Scientist: The target is a type III secretion system chaperone from Acanthopleuribacter pedis.

Target sequence: MTEREVIDQALAALGDANDIKDFALGEDGSVGLSMGEGLDLALEWDEKGRHLLIYLSVVPLPETAPELLQLYHRLLVLNCLGIGTHNAVLSVQPEMKLVLMHMNVFIEDVNAARIMRTVDHLLEARNAVLTALAEDESAEAEAEEGQSAPPMDPMNMRV

Starting minibinder: MSKKEKLKELKELAKKDPKKAKEKAEKSGGRYVIVEIWRDGKVVSEFEAFIDKNTIIVLYSFKR

The two are predicted to dock like this:
């Protein structure tokens, strides 16, 4: 059985177990799932690397350079040693204007159960990343409010 | 009840009464979606699903 056929069989088994029709890679070696609310998931066979790449969208990129710089720093911190991402990898795709998150499954490990566990893992990691990003925004808003305390009034300095 | 047992129960309900399954899942904070399967630049299939936080529960699948 070819490596591509191993993947095809695993996806067919997943489809059967979950009542999903036509769950298979296309001619380009990929298949996508659009789930609304900015959640897109894809599986892609990387023949050279001999792994199944499984990835999803996390958040769109902001439009301004200051926001991008801040986001990039947060993503690098989250990626540090894989701790904040539960061993998934965060990345930026500038043409799609998205933050992506992925994991690789080497062909020797590919089966329906492993694919499902990897998808579940990515969904959990995505929520952890979203929560961490939301907490950072709240901390920044609190810091900005503190810095926006009433301006110093020269009359108040004359005691 | 385990996450796997909750999924099995909801799938069995969805086969009998999809509206009740949708209502039950929405009460737990999930969202109803129509998932599109994209292959070679086009939608090849759709299925009804419920995303209960981090889990996808397939309700019905049909081809377009």
């Amino acid at each position: 059985m070819t490596e591509r056929e191993v993947i095809d069989q695993a996806l067919a088994a997943l489809g059967d177990a979950n009542d999903i029709k036509d769950f298979a890679l296309g001619e380009d070696g990929s298949v996508g799932l659009s789930m609304g609310e900015g959640l897109d998931l894809a599986l892609e066979w990387d023949e050279k690397g001999r792994h199944l790449l499984i990835y999803l969208s996390v958040v769109p990129l902001p439009e301004t350079a200051p926001e991008l710089l801040q986001l990039y720093h947060r993503l690098l911190v989250l990626n540090c040693l894989g701790i904040g991402t539960h061993n998934a990898v965060l990345s930026v795709q500038p043409e799609m204007k998205l933050v992506l998150m992925h994991m690789n499954v080497f062909i020797e490990d590919v089966n329906a159960a492993r694919i499902m566990r990897t998808v579940d893992h990515l969904l959990e990691a995505r929520n952890a990343v979203l929560t961490a990003l939301a907490e950072d925004e709240s901390a920044e808003a609190e810091a900005e409010e503190g810095q926006s305390a009433p301006p110093m009034d020269p009359m108040n300095m004359r005691v | 009840m385990s996450k796997k047992e909750k999924l099995k129960e909801l799938k069995e309900l969805a086969k009998k009464d999809p509206k009740k399954a949708k209502e039950k899942a929405e009460k737990s904070g999930g969202r109803y979606v129509i998932v599109e399967i994209w292959r070679d630049g086009k939608v090849v299939s759709e299925f009804e699903a419920f995303i209960d936080k981090n889990t996808i529960i397939v309700l019905y699948s049909f081809k377009r």

All structures and outcomes here are computed predictions, untested by experiment.

For the first trial, should I prioritize E36I/F47Y/K53E/V58A when choosing which binders to make?

Colleague: No, predicted binding falls. In the starting binder, E36 pairs its backbone with target S34, F47 rests against target I20 and L33, V58 meets target N18 and I20, and K53 only grazes the target. Shrinking V58 and adding a hydroxyl at 47 could weaken the hydrophobic fit, but the variant has no reliable placement to confirm that.

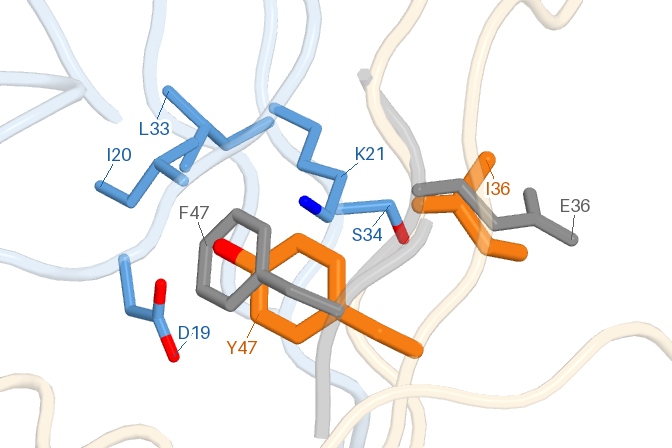
E36I and F47Y near target I20, L33 and S34, with old side chains gray, new ones orange and target residues blue. Each close-up shows one of several predicted models, with close polar atoms joined by dashes; the text goes by what most predictions agree on, which may be fewer bonds.

Scientist: Is K15E/R31F/E36Q/F47W likely to strengthen binding?

Colleague: No, it probably weakens it greatly. Binder R31 forms a salt bridge with target E37 and hydrogen bonds to the backbone of target M35 and G36. Phenylalanine can do neither, and tryptophan at 47 may crowd target I20. With the modelled complex so uncertain, these remain guesses.

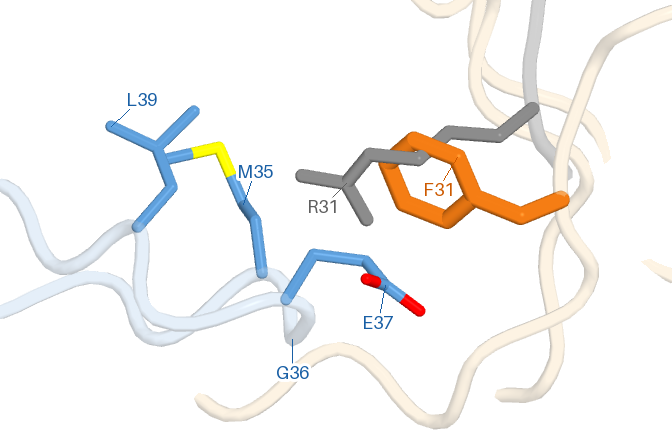
R31F beside target M35, G36 and E37.

Scientist: Quick question: does E36D/R39K/I51T/N54T make the binder bind better?

Colleague: No, it is predicted to bind worse. Beforehand, binder R39 hydrogen bonds to the backbone of target D22, I51 leans on target M35, and N54 on target E124. Aspartate tends to destabilize a strand, and threonine offers M35 less hydrophobic surface, but the new contacts cannot be read with confidence.

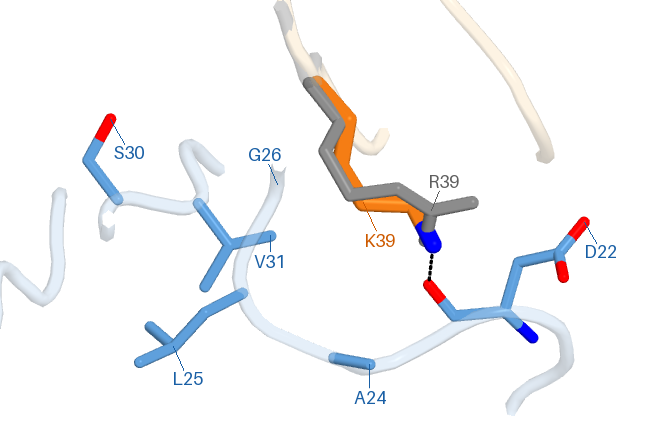
R39K among target D22, A24, L25 and G26.

Scientist: How would you classify S28A/R39K/F47L/S61Q: affinity-enhancing, affinity-reducing or neutral?

Colleague: Affinity-enhancing, by prediction, and it becomes the best design so far. Binder K39 keeps arginine's hydrogen bond to the target D22 backbone, adds one to A24, and lies against G26 and V31. Binder S61 only brushed the target, whereas the longer Q61 rests on target K21 and hydrogen bonds to its backbone. Binder L47 keeps target I20 but lets go of L33, and A28 makes no lasting contact.

Some contacts disappear, including the bonds from binder K11 to target N18 and binder S45 to target K21. A better grip on the target's loop may outweigh them, though no swap earns the credit alone. R39K also appears in the previous trial, so its company matters.

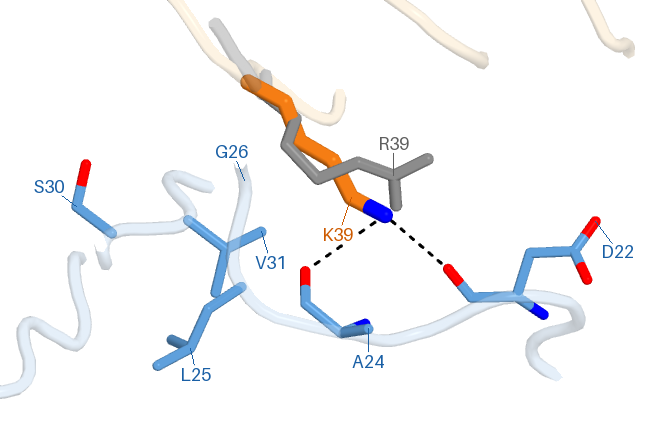
R39K alongside target D22, A24, G26 and V31.

Scientist: Building on that design, tell me whether R31H/E36H/N54K/K63H raises binding.

Colleague: It doesn't; it lowers predicted binding. Histidine is shorter than arginine and mostly uncharged, and binder H31 loses both target E37 and the M35 backbone. Binder H63 has a hydrogen bond to target D22 in place of a salt bridge, while H36 preserves the backbone pairing. Binder K54 gains a salt bridge with target E124 but leaves L123, and that gain does not rescue the set.

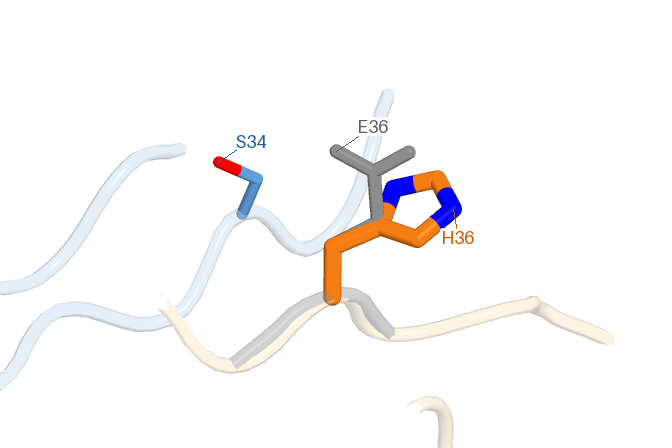
E36H opposite target S34.

Scientist: Does K11A/L47V/I56V impair binding?

Colleague: Yes, modelled binding is impaired. Every swap shortens a binder side chain. V47 no longer reaches target I20, V56 only skims target M35 where isoleucine sat against it, and A11 loses a faint touch on target D19. The likely cost is less buried hydrophobic surface.

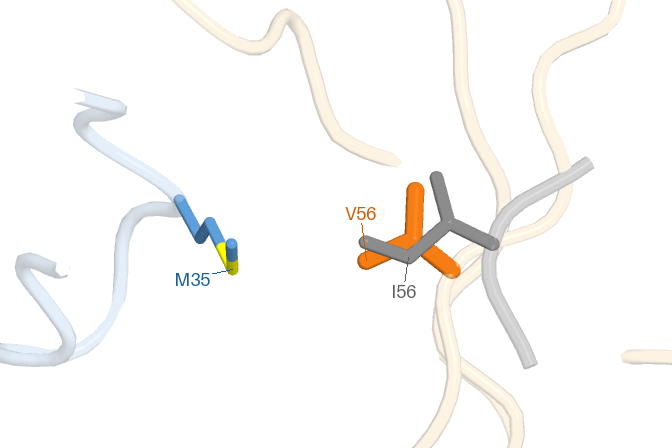
I56V next to target M35.

Scientist: Should R31K/V33M/D52L be a priority to make?

Colleague: Yes, predicted binding rises, making this the best design so far. Binder K31 retains the salt bridge with target E37, though not the backbone hydrogen bond. Binder M33 lies against target M35, as valine did, and L52 has no stable contact. Elsewhere, binder K11 bonds to the target A17 backbone and I56 meets target N18, while binder I51 leaves target M35 and V58 leaves target I20. Flexible methionine may fit more snugly, but the contacts give no clear cause.

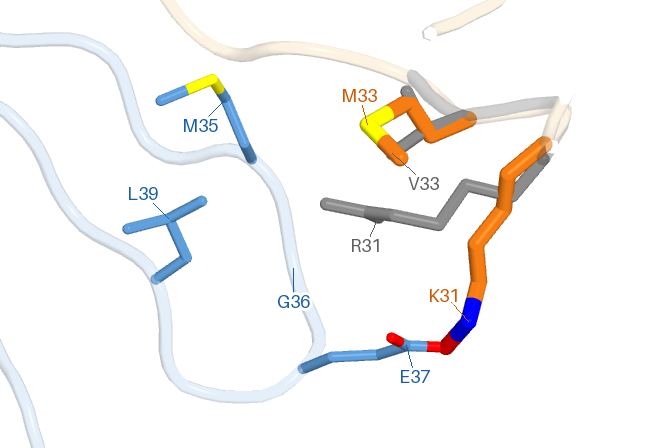
R31K and V33M by target M35, G36 and E37.

Scientist: With those carried forward, is K11R/F50V likely to strengthen binding?

Colleague: Yes, the predictions suggest so, and it is now the best design so far. On the binder's first helix, K11 bonded to the backbone of target A17, and R11 bonds to target N18 instead. Arginine's broad hydrogen-bonding tip may suit that polar spot. Binder position 50 has no persistent contact either way, but an indirect contribution from F50V remains possible.

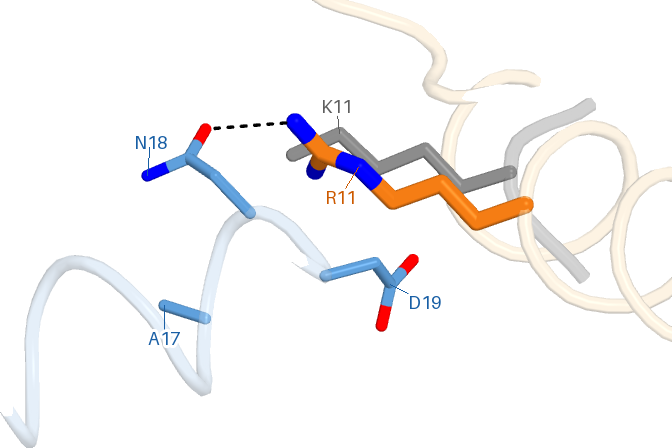
K11R near target A17, N18 and D19.

Scientist: Does adding K4E/K19E make it bind the target better?

Colleague: No, computed binding stays about the same, so the swaps are not kept. Both sit on binder helices and hold no contact with the target before or after, which probably explains why reversing their charges matters little.

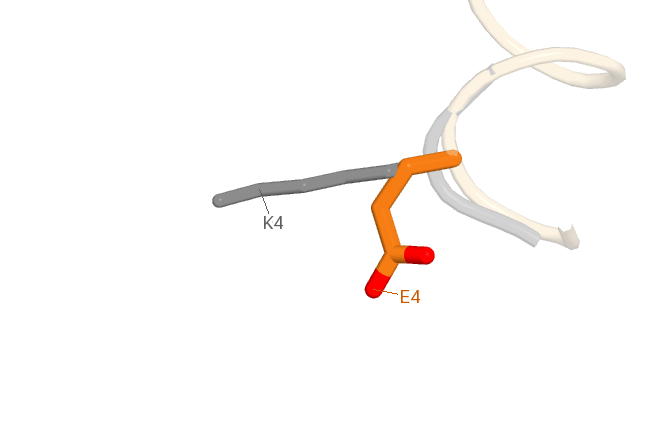
K4E, with no target residue close enough to draw.

Scientist: Would you class R11Q/E36Q/L47P/Q61D as enhancing, reducing or neutral?

Colleague: Strongly affinity-reducing in the prediction, with no trustworthy binding arrangement. Binder L47 sits in a strand and touches target I20, and proline, lacking a backbone NH, could disrupt that sheet. A short aspartate at 61 might not reach the target K21 backbone, and the binder also gives up the arginine that bonded to target N18. Their shares cannot be separated.

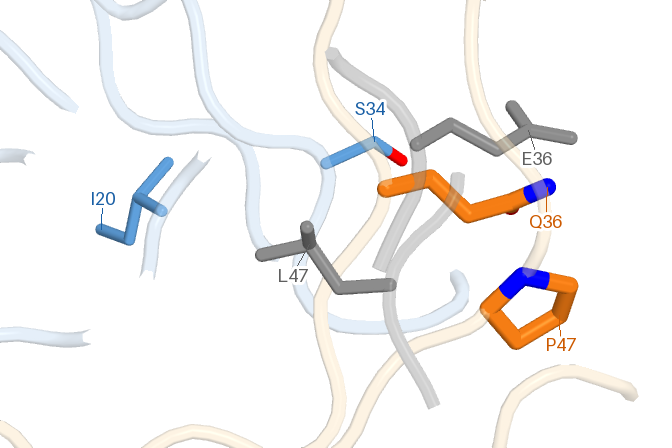
E36Q and L47P near target S34 and I20.

Scientist: Can you say whether K24E/Y60R/K63D raises binding?

Colleague: It doesn't; predicted binding is flat, and the best design so far stands. Binder positions 24 and 60 stay out of steady contact. Binder K63 had a salt bridge with target D22, and D63 puts a like charge there instead. That bridge therefore looks dispensable, perhaps because it sits at the binder's tail, where water can screen charges.

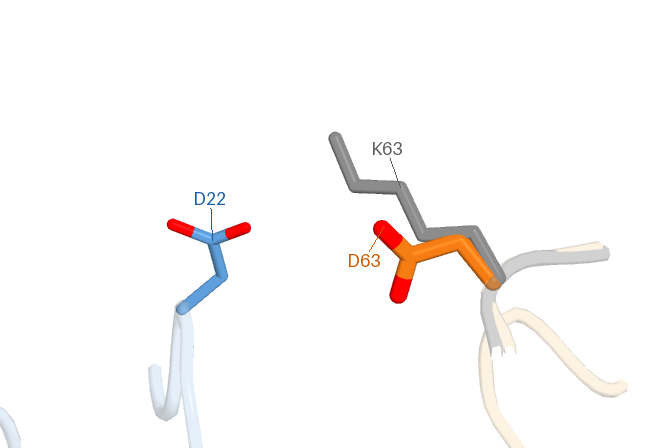
K63D beside target D22.

Scientist: Is binding impaired by K31Y/W38Q/D40N/N54Y?

Colleague: Yes, it is expected to weaken. Binder Y31 loses the salt bridge with target E37. Binder Q38 keeps the backbone pairing with target G32 but lacks tryptophan's packing there, and a flat ring is a good cover for glycine. Binder Y54 loses target L123. Binder N40 removes a like charge near target E27 and D28, but also stops resting on E27. Any of these losses could contribute.

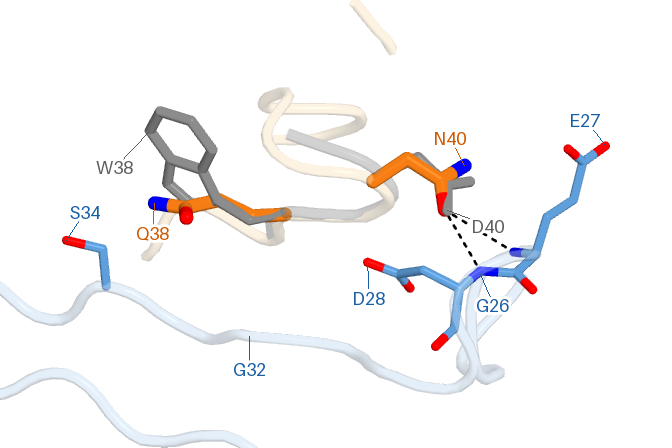
D40N and W38Q near target G26, E27, D28 and G32.

Scientist: Should I put M33V/L47F/Q61S high on the list to make?

Colleague: No, predicted binding falls sharply. These swaps restore the binder's starting residues. V33 now hardly reaches target M35, and S61 trades target K21 for a backbone hydrogen bond to D19. F47 regains target L33, and binder S45 and I51 recover old contacts. However, binder R11 loses target N18, K15 loses a salt bridge with target D19, and K39 loses its bond to target A24. The binder seems to settle differently, and the result supports M33, L47 and Q61 as a group.

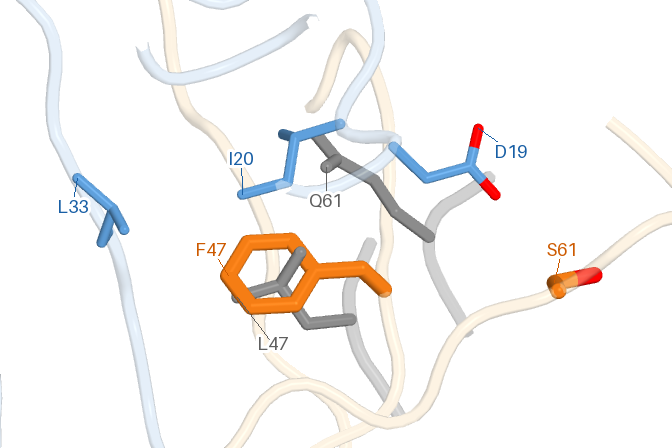
Q61S and L47F near target D19, I20 and L33, with the old binder laid onto the new pose.

Scientist: Is I34E/D40S/I56L/Q61F likely to tighten binding?

Colleague: No, it probably weakens it a great deal, and the binder's position becomes uncertain. Phenylalanine cannot supply a side-chain hydrogen bond to the target K21 backbone, and serine may not reproduce binder D40's hold on the target E27 and D28 backbone. Binder I34 only grazed the target and I56 touched target N18, so changing these strand residues might also act through the fold.

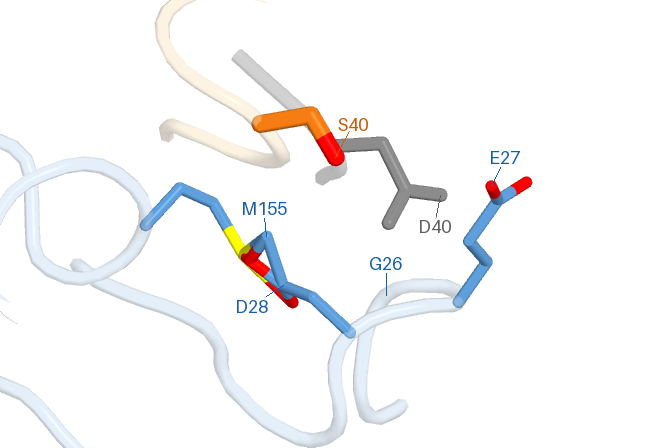
D40S by target G26, E27 and D28.

Scientist: Does K15N/K31P/V35I/K39N give a better binder?

Colleague: No, it is predicted to bind much worse. Binder N15 loses the salt bridge with target D19, and P31 the one with target E37. The shorter N39 still bonds to the target A24 backbone but loses D22 and V31. Binder I35 keeps valine's contacts with target L33 and M35, so the lysines are likelier culprits. New contacts from binder W38 to target S34 and A42 do not make up the difference.

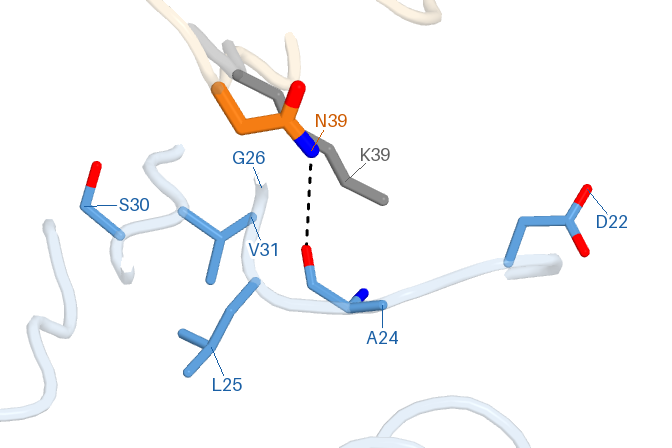
K39N facing target D22, A24, G26 and V31.

Scientist: How do you classify D40N/L47I/Q61E?

Colleague: As affinity-reducing in the model, though the contacts explain little. Binder I47 still meets target I20, and E61 still engages target K21. Binder N40 keeps the backbone hydrogen bonds but loses packing on target E27. Removing the like charge at 40 does not save this set, and E61 may add unwelcome charge near an acidic loop.

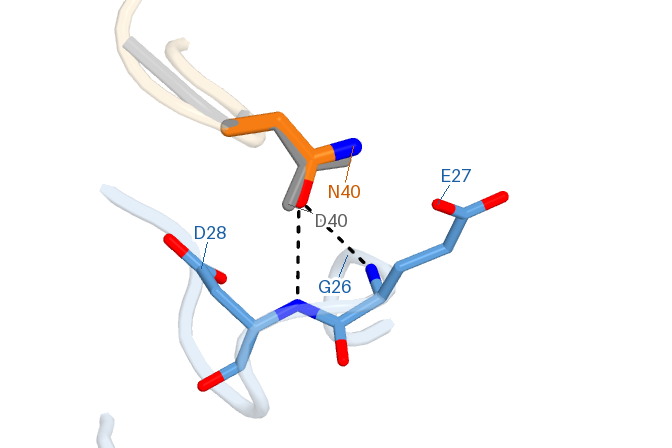
D40N against target G26, E27 and D28.

Scientist: Tell me whether V35G/E36I/L47F/I56V raises binding.

Colleague: It doesn't; it lowers predicted binding greatly. Binder V35 sat against target L33 and M35, and glycine both removes that packing and tends to loosen a strand. Binder F47 touches target L33 instead of I20, and V56 scarcely reaches target N18. Binder I36 keeps the pairing with target S34, and I37 and W38 gain contacts, apparently too little to offset a hollowed hydrophobic patch.

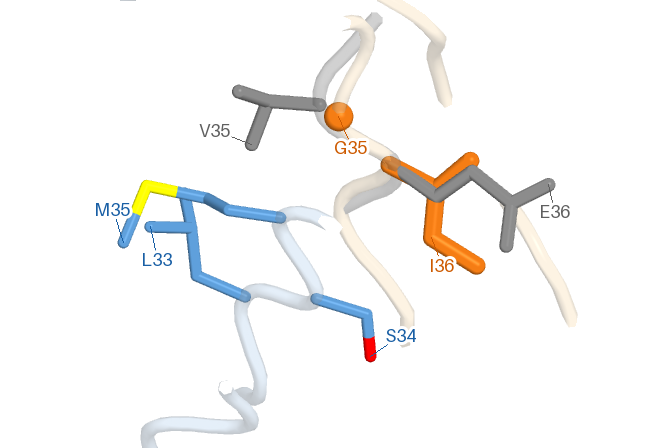
E36I and V35G across from target L33, S34 and M35.

Scientist: Does R11F/K15M/D40Y/Q61L harm binding?

Colleague: Yes, severely, according to the prediction, which finds no dependable complex. The original binder residues make polar contacts: R11 with target N18, K15 with D19, D40 with the E27 and D28 backbone, and Q61 with the K21 backbone. The more hydrophobic replacements probably leave those groups without suitable partners.

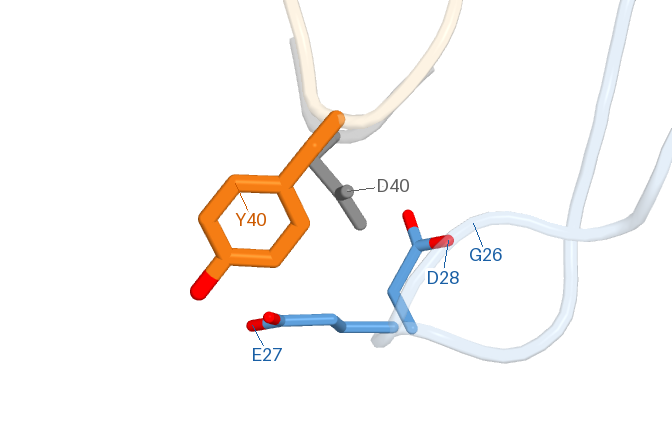
D40Y near target G26, E27 and D28.

Scientist: Which design is best overall, and what does this target want?

Colleague: The design from the K11R/F50V trial, which also carries S28A/R39K/F47L/S61Q and R31K/V33M/D52L. It is predicted to bind far better than the start, with a confidently modelled interface.

Final sequence: MSKKEKLKELRELAKKDPKKAKEKAEKAGGKYMIVEIWKDGKVVSELEAVILKNTIIVLYQFKR

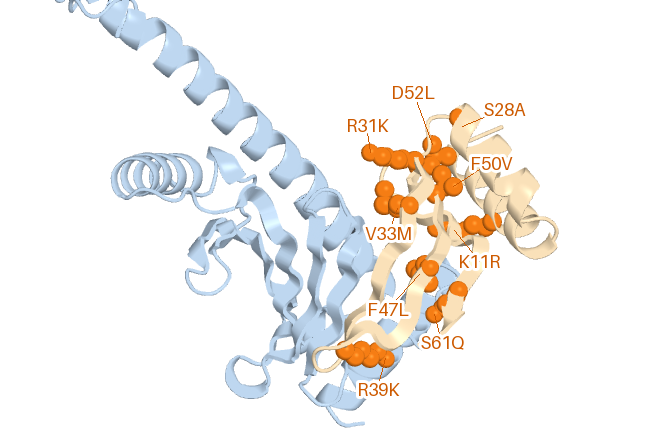
The whole final complex, with the target pale blue, the binder pale orange and side chains that differ from the start as orange spheres.

Colleague: The predictions favor a binder strand that pairs with the target's, through binder positions 36 and 38 against target S34 and G32, with tryptophan at 38. Around it they favor well-fitted hydrophobic side chains: binder M33 and V35 against target M35 and L33, L47 against target I20, and I56 beside target N18.

Polar residues hold the edges. Binder R11 meets target N18, while K15 and K31 complement target D19 and E37. Binder K39, D40 and Q61 hydrogen bond to the backbone of the target loop from K21 to D28. Charge at binder positions 4, 19 and 63 seems to matter little.

The predictions disfavor proline or glycine in the binder's strands, shrinking its hydrophobic contacts, losing the positive charge at 31, and replacing its loop-binding residues with greasy ones. Since every trial combines swaps, these preferences are better supported as groups than one by one.